Our target is a thioesterase from a Planctomycetaceae bacterium, possibly one domain of a longer protein. The site is a face of beta strands, where valines lie among histidines and charged residues, together with the neighboring loops.

The target's sequence: MQSPPRVTTSHQRQFTVAAEDLVSLSPGQLDPVFSTPRLIWHVEETALELLGRYVDDDEVSVGVTVDVAHVAAALQGQEVVCEAQVVHVDGPTVVFHVEARENDRLLLSGVHRRRVVRTARLQNQLERLKNR

We start from this 94-residue minibinder: MLKKITKKVIKKFLKILKKIKKAYPDKKLHVEFFLNPNDGSGFNDLPYLNAFFVVYSDDDEISFFFRFKADDGNPRYLGIESNKNGKKFEFYLK

Predicted starting complex, target first:
Amino acid sequence: MQSPPRVTTSHQRQFTVAAEDLVSLSPGQLDPVFSTPRLIWHVEETALELLGRYVDDDEVSVGVTVDVAHVAAALQGQEVVCEAQVVHVDGPTVVFHVEARENDRLLLSGVHRRRVVRTARLQNQLERLKNR
Amino acid sequence: MLKKITKKVIKKFLKILKKIKKAYPDKKLHVEFFLNPNDGSGFNDLPYLNAFFVVYSDDDEISFFFRFKADDGNPRYLGIESNKNGKKFEFYLK
């Protein structure tokens, strides 16, 4: 990254909880709810979009860690806002505070770490994996 | 109980902040914080606090990211991440 994001740089994504976001934990007894992995997917997408503004044309970012707490349920049709805010930058590494809210109700919060890598280098690793 | 836990975490962070201010007296420092409490009403049945603090200078030359957890009434310092210029000071915060 020629110009990495500054600490406090933030980005939000708004979405509506869709059918593919749901898990049916007890059909017939419990309505489907927003699943943890789909909420994490939206959180990662938010951080990925933020870094997409800062990576060079020959770079991508990959997820390294996700350390979050999913603390409340959400239903299909509810509007959710994910926010990612840069809290640390160390060379190719960027750390985010992340959260997701339905209105004022916190659904998820924690920390997500990403690493910026050269696209060609990662593709070479993938080609080696194919040719094992 | 959550208010008491939150006050203990903030008090502990303020002691660390004083050390940072003494180490960088010529920097104007800013603080951002994220207090992610659980009052036992969600999926978790025990009150706890995850707290995050960011300290950074106006000129972006130093920054620190702190993590605290308090689930037994006593804040635990989980870690610090600092940029290149802040790493010299990490040893004094441990």

Every structure and binding effect here is inferred by computation, not observed. Substitutions are always in the binder, and the residues they touch belong to the target.

## Variant 1

We begin with F34Q, F52I, S63Y and E81A. F34 rests on Q85, V87 and H97, and F52 on H97, G110 and V111. S63 grazes V7, while E81 touches H88 and pairs with R113.

Swapping these in is predicted to leave a far weaker binder, so we keep the start. No reliable pose emerges. Losing both aromatic rings around H97 may be responsible, but we cannot separate the substitutions.

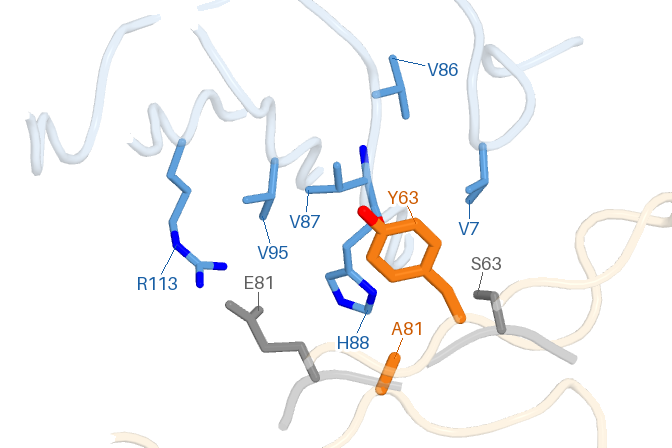
S63Y and E81A, laid onto the earlier pose near target V7, H88 and R113, with old side chains gray, new ones orange and target residues blue. The close-ups each come from a single predicted structure, whose polar contacts are dashed; the description keeps to bonds found in a majority of the models.

## Variant 2

Next come F52Y, D58E, D60N and S63T. F52 and S63 sit as before, D58 has no steady partner, and D60 forms a salt bridge with R6.

This variant is a keeper, predicted to bind better, and becomes the working design. Y52 still covers H97 and V111, and T63 settles against V7. E58 makes a backbone hydrogen bond with R6, and N60 bonds to the backbone of V7. A closer grip on the target's N-terminal stretch may outweigh the lost salt bridge.

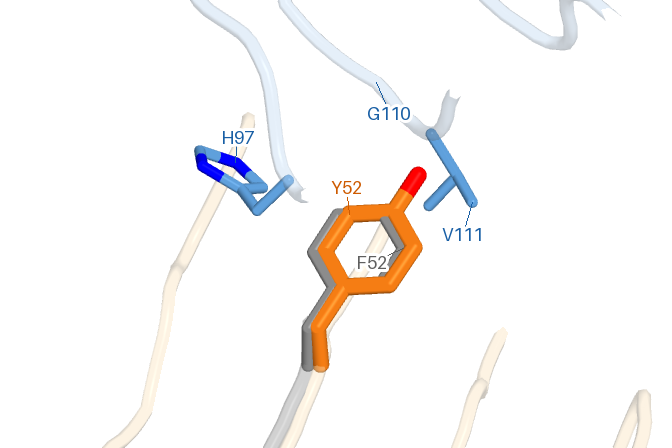
F52Y beside target H97, G110 and V111.

## Variant 3

Now we try E32D, Y52M and F65Y. E32 hydrogen-bonds to Q85, Y52 covers H97 and V111, and F65 lies across V87, V95 and V111.

Predicted binding stays about where it was, so nothing carries forward. The shorter D32 loses its bond, M52 adds V87, and Y65 trades V111 for H88. Gains and losses may cancel.

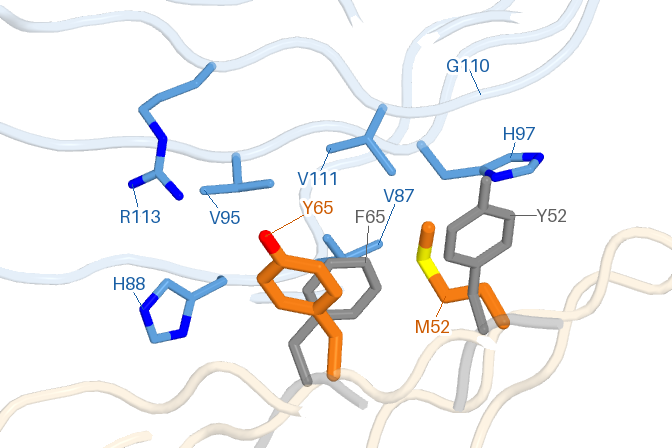
F65Y and Y52M among target V87, H88, V95, H97 and V111.

## Variant 4

Y52Q, V54F and T63L alter the binder's middle strands, where Y52 meets H97 and V111, V54 meets V87, and T63 meets V7.

Here the substitutions sharply lower predicted binding, and we discard them. The model finds no convincing pose. Polar glutamine may cover valine poorly, or the larger side chains may crowd the interface.

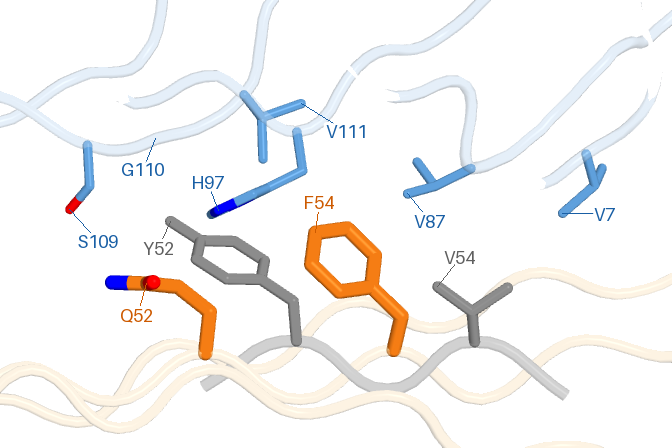
Y52Q and V54F near target V87, H97 and V111.

## Variant 5

Consider F34R, N38L, Y56E and D59F. F34 lies against Q85 and H97, and Y56 against V7 and T8. N38 only brushes V71, as D59 does R6.

Predicted affinity falls steeply relative to the working design, which stays. The pose is uncertain, but replacing two interface rings with charges plausibly sacrifices nonpolar contact.

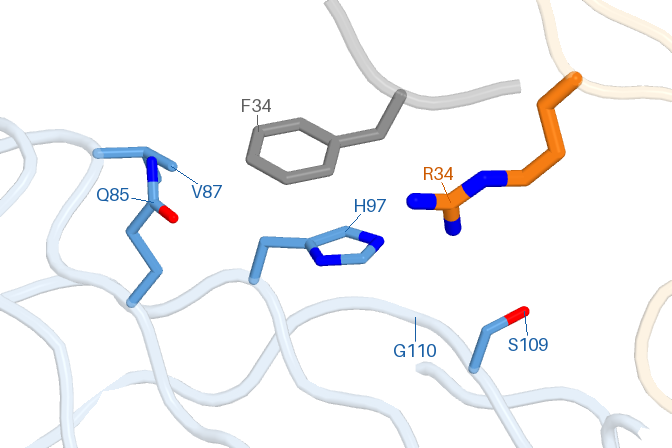
F34R, laid onto the earlier pose near target Q85, V87 and H97.

## Variant 6

We turn to N36D and E81L. N36 hydrogen-bonds to H97 and S109, while E81 touches H88 and pairs with R113.

The computed result is tighter binding, and both carry forward. D36 keeps those hydrogen bonds, despite the like charge of target E99 nearby. L81 gives up the salt bridge and lies against H88 and V95. Leucine may suit that partly nonpolar patch, though either substitution could explain the gain.

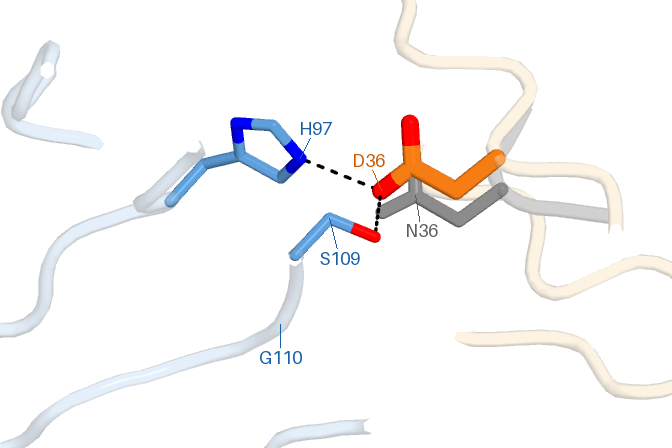
N36D beside target H97 and S109.

## Variant 7

L46T, F66I and Y77L change residues with no steady hold on the target.

Swapping them in gives a stronger predicted binder, our new working design. The new side chains make no lasting contact either, and L81 loses V95, so the contacts do not explain this result.

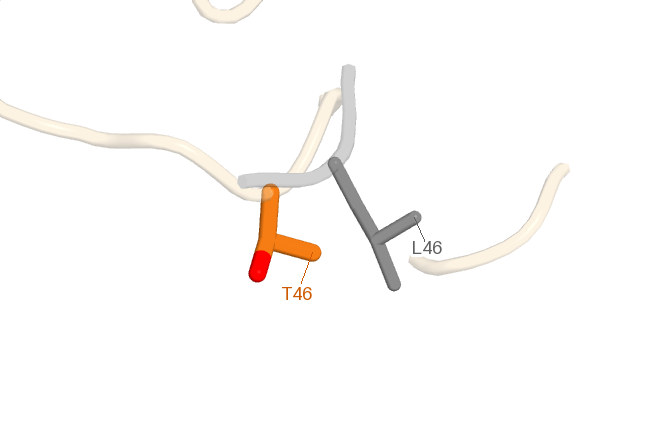
L46T, with no target residue close enough to draw.

## Variant 8

Next are F34V, N60F and R67K. F34 touches Q85 and H97, and N60 bonds to the backbone of V7. Binder R67 pairs with target D67 and leans on V111.

We drop this variant, which is predicted to bind far worse. V34 reaches only H97, F60 cannot make the hydrogen bond, and K67 hardly reaches D67. The lost polar anchors are a likely cost.

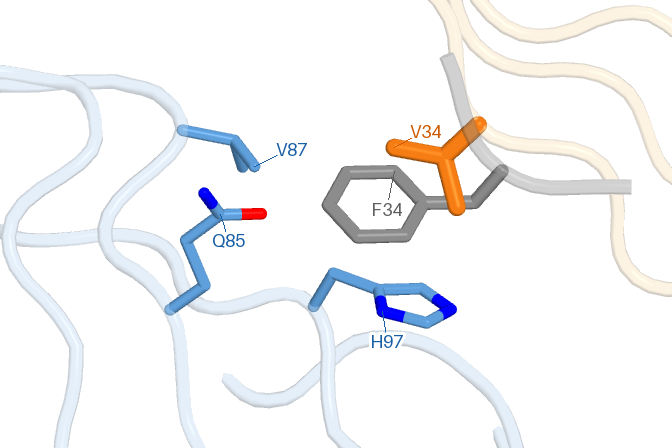
F34V near target Q85, V87 and H97.

## Variant 9

Take E32Y and R67Q. E32 now only skims T8 and Q85, while R67 holds D67 and V111.

Predicted binding goes down, so we keep neither. Y32 gains contact with V7, T8 and Q85 and bonds to the backbone of V86. Neutral Q67, however, cannot form the salt bridge, which probably matters more.

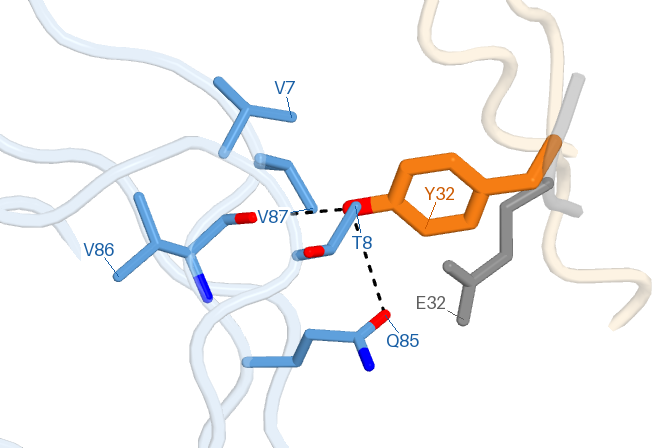
E32Y beside target V7, T8, Q85 and V86.

## Variant 10

Now come F34Y, E58D and F65Y. F34 rests on Q85 and H97, E58 has its backbone bond with R6, and F65 covers V87 and V111.

Here predicted binding drops a long way, and the working design stands. Yet those contacts survive, and Y34 adds a hydrogen bond to Q85. The contacts offer no clear explanation.

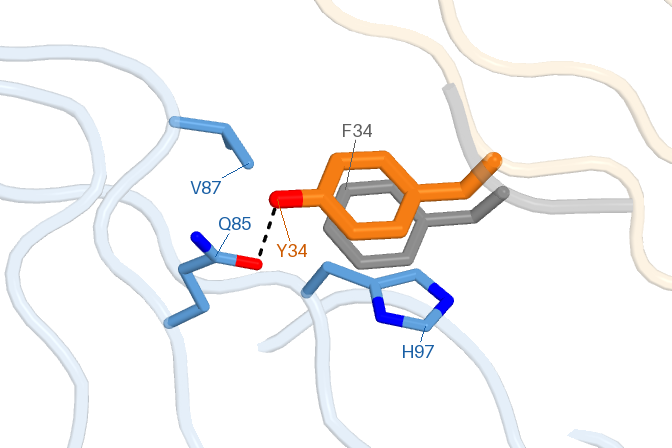
F34Y near target Q85, V87 and H97.

## Variant 11

We try E32N and N85K. E32 skims T8 and Q85, and the binder's N85 has no regular partner.

Predicted affinity is roughly maintained, and we adopt neither. N32 hydrogen-bonds to Q85, while K85 finds no partner. That bond may be worth little more than bonding to water.

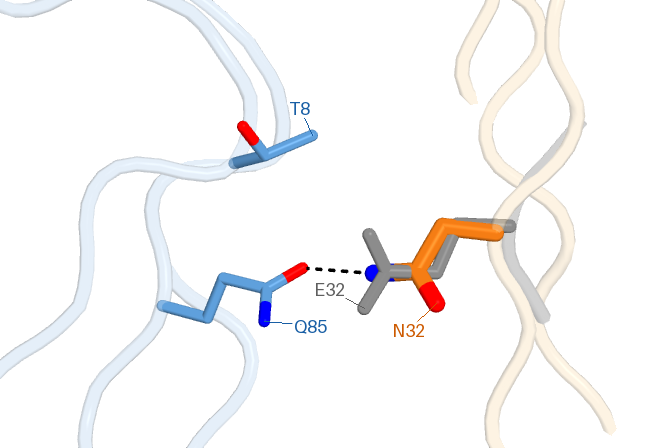
E32N beside target T8 and Q85.

## Variant 12

G42L and D59E fall in binder loops, where G42 grazes V71 and D59 grazes R6.

Computed binding is essentially unaltered, so we leave both behind. L42 adds little. The longer E59 forms a salt bridge with R6, but E58 loses its bond there, perhaps an even exchange.

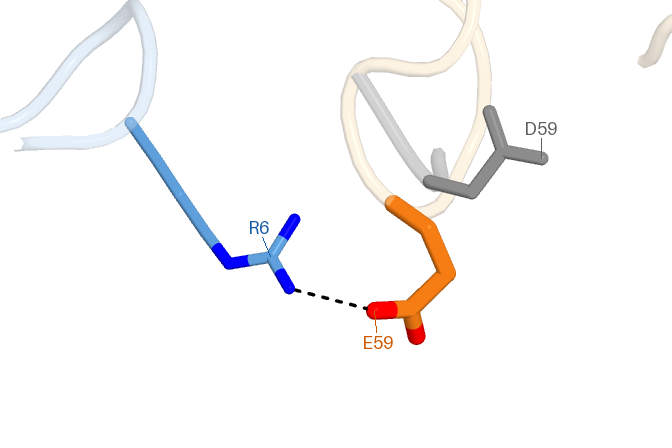
D59E beside target R6.

## Variant 13

With D59N and S82A, we change residues that lightly touch R6 and H88, respectively.

Swapping them in leaves a binder predicted to be about as good, and the working design is unchanged. Both contacts stay faint, suggesting that these side chains contribute little.

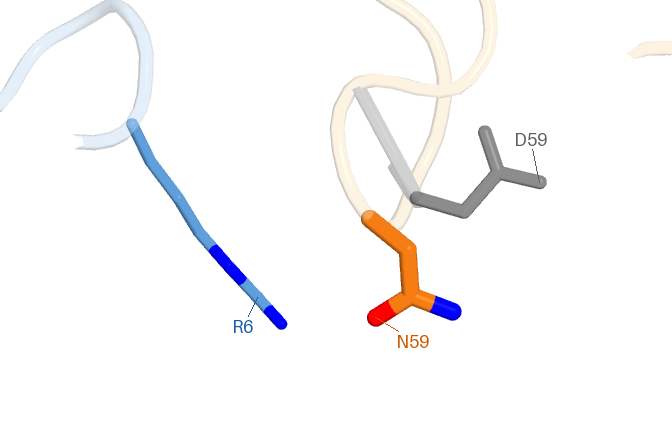
D59N beside target R6.

## Variant 14

Next are E32L, F34I, D45P and D71Q. E32 skims T8 and Q85, and F34 touches Q85 and H97. Binder D45 and D71 lack steady contacts.

This variant is predicted to bind better, and all four carry forward. L32 remains peripheral, I34 keeps only H97, and P45 and Q71 stay clear. Elsewhere, F43 gains contact with V71, while T63 and F65 engage H88. The binder may be seating itself better, though no single substitution can take credit.

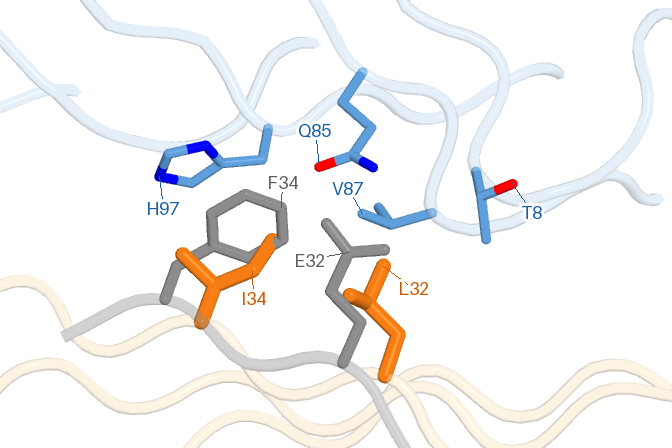
F34I and E32L near target T8, Q85, V87 and H97.

## Variant 15

Consider D36S, G42D and F65Y. D36 bonds to H97 and S109, G42 grazes V71, and F65 spans V87, H88, V95 and V111.

Predicted binding goes far down, and we discard the set. S36 bonds to E99 instead, and Y65 keeps only V87 and V111. D42 gains a salt bridge with R105 and a bond to the backbone of A73, which apparently cannot offset the central losses.

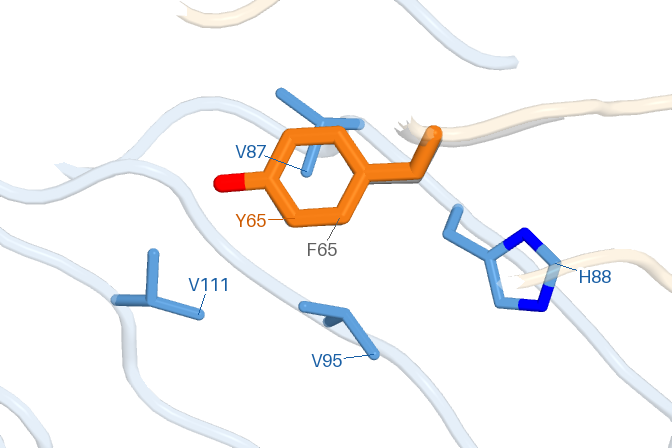
F65Y among target V87, H88, V95 and V111.

## Variant 16

Now we try L32F, E58D, F65L and N83L. L32 skims T8 and Q85, E58 just brushes R6, F65 spans its valine patch and H88, and N83 touches D90.

Here the substitutions greatly lower predicted binding, so none stays. F32 reaches V7, T8 and V87, D58 makes a backbone bond with R6, and L83 keeps D90. But L65 retains only V87, and N60 loses its grip. Leucine is probably too small to replace that ring.

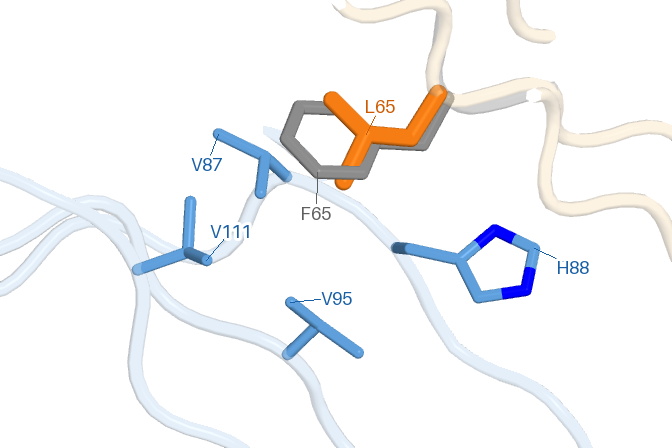
F65L among target V87, H88, V95 and V111.

## Variant 17

Take F43A, R67M and S82A. F43 lies along the target from H70 to A73, with a backbone-to-backbone bond to V71. R67 holds D67 and V111, and S82 grazes H88 and D90.

Predicted affinity decreases greatly, and the working design stays. Neither A43 nor M67 keeps a steady contact. Since S82A was tolerated in variant 13, those two losses are the likelier cause.

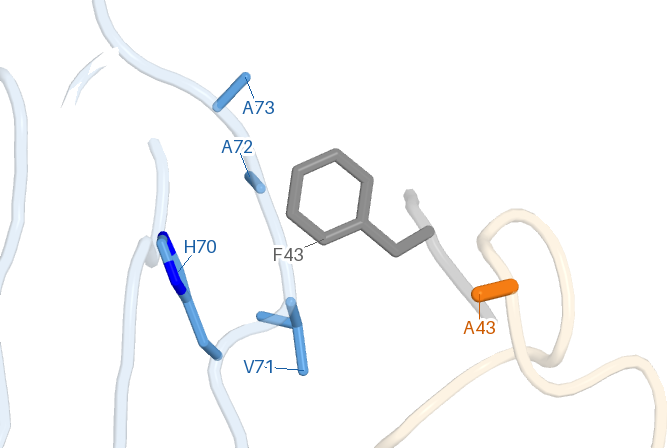
F43A beside target H70, V71, A72 and A73.

## What the target wants

The best design is variant 14, which has a confidently modelled interface and is predicted to bind far better than the start.

Its sequence: MLKKITKKVIKKFLKILKKIKKAYPDKKLHVLFILDPNDGSGFNPTPYLNAYFVVYSEDNEITFFIRFKAQDGNPRLLGILSNKNGKKFEFYLK

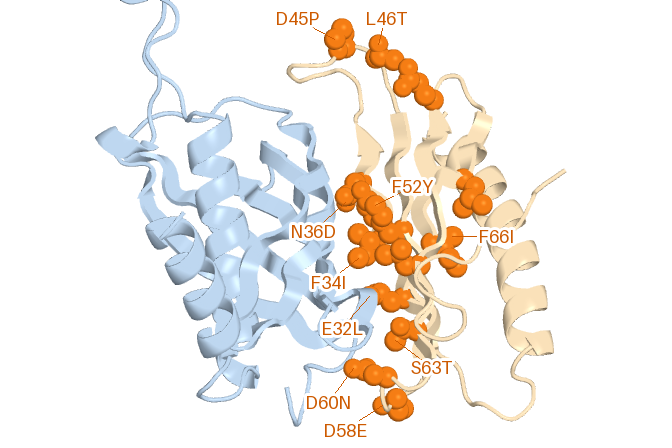
The final complex, with the target pale blue, the binder pale orange and side chains that differ from the start as orange spheres.

Because substitutions came in groups, our lessons are inferences. The predictions favor nonpolar cover for the target's valines and histidines: phenylalanine at binder position 65, tyrosine or perhaps methionine at 52, valine at 54 and leucine at 81. At 34, isoleucine or phenylalanine serves, while valine and more polar residues appear only in much poorer variants. The rings of F43 and Y56 hold the flanks.

Around that core, the predictions favor well-placed polar partners: binder R67 for target D67, D36 for H97 and S109, N60 for the backbone of P5 and V7, and T63 for H88 and the backbone of V89.

They disfavor shrinking F43 or F65 and replacing R67, even with lysine. Tyrosine at 65 is a risk, tolerated in only one combination. And new contacts from peripheral positions such as 32, 42 and 59 do not appear to repay losses at the center.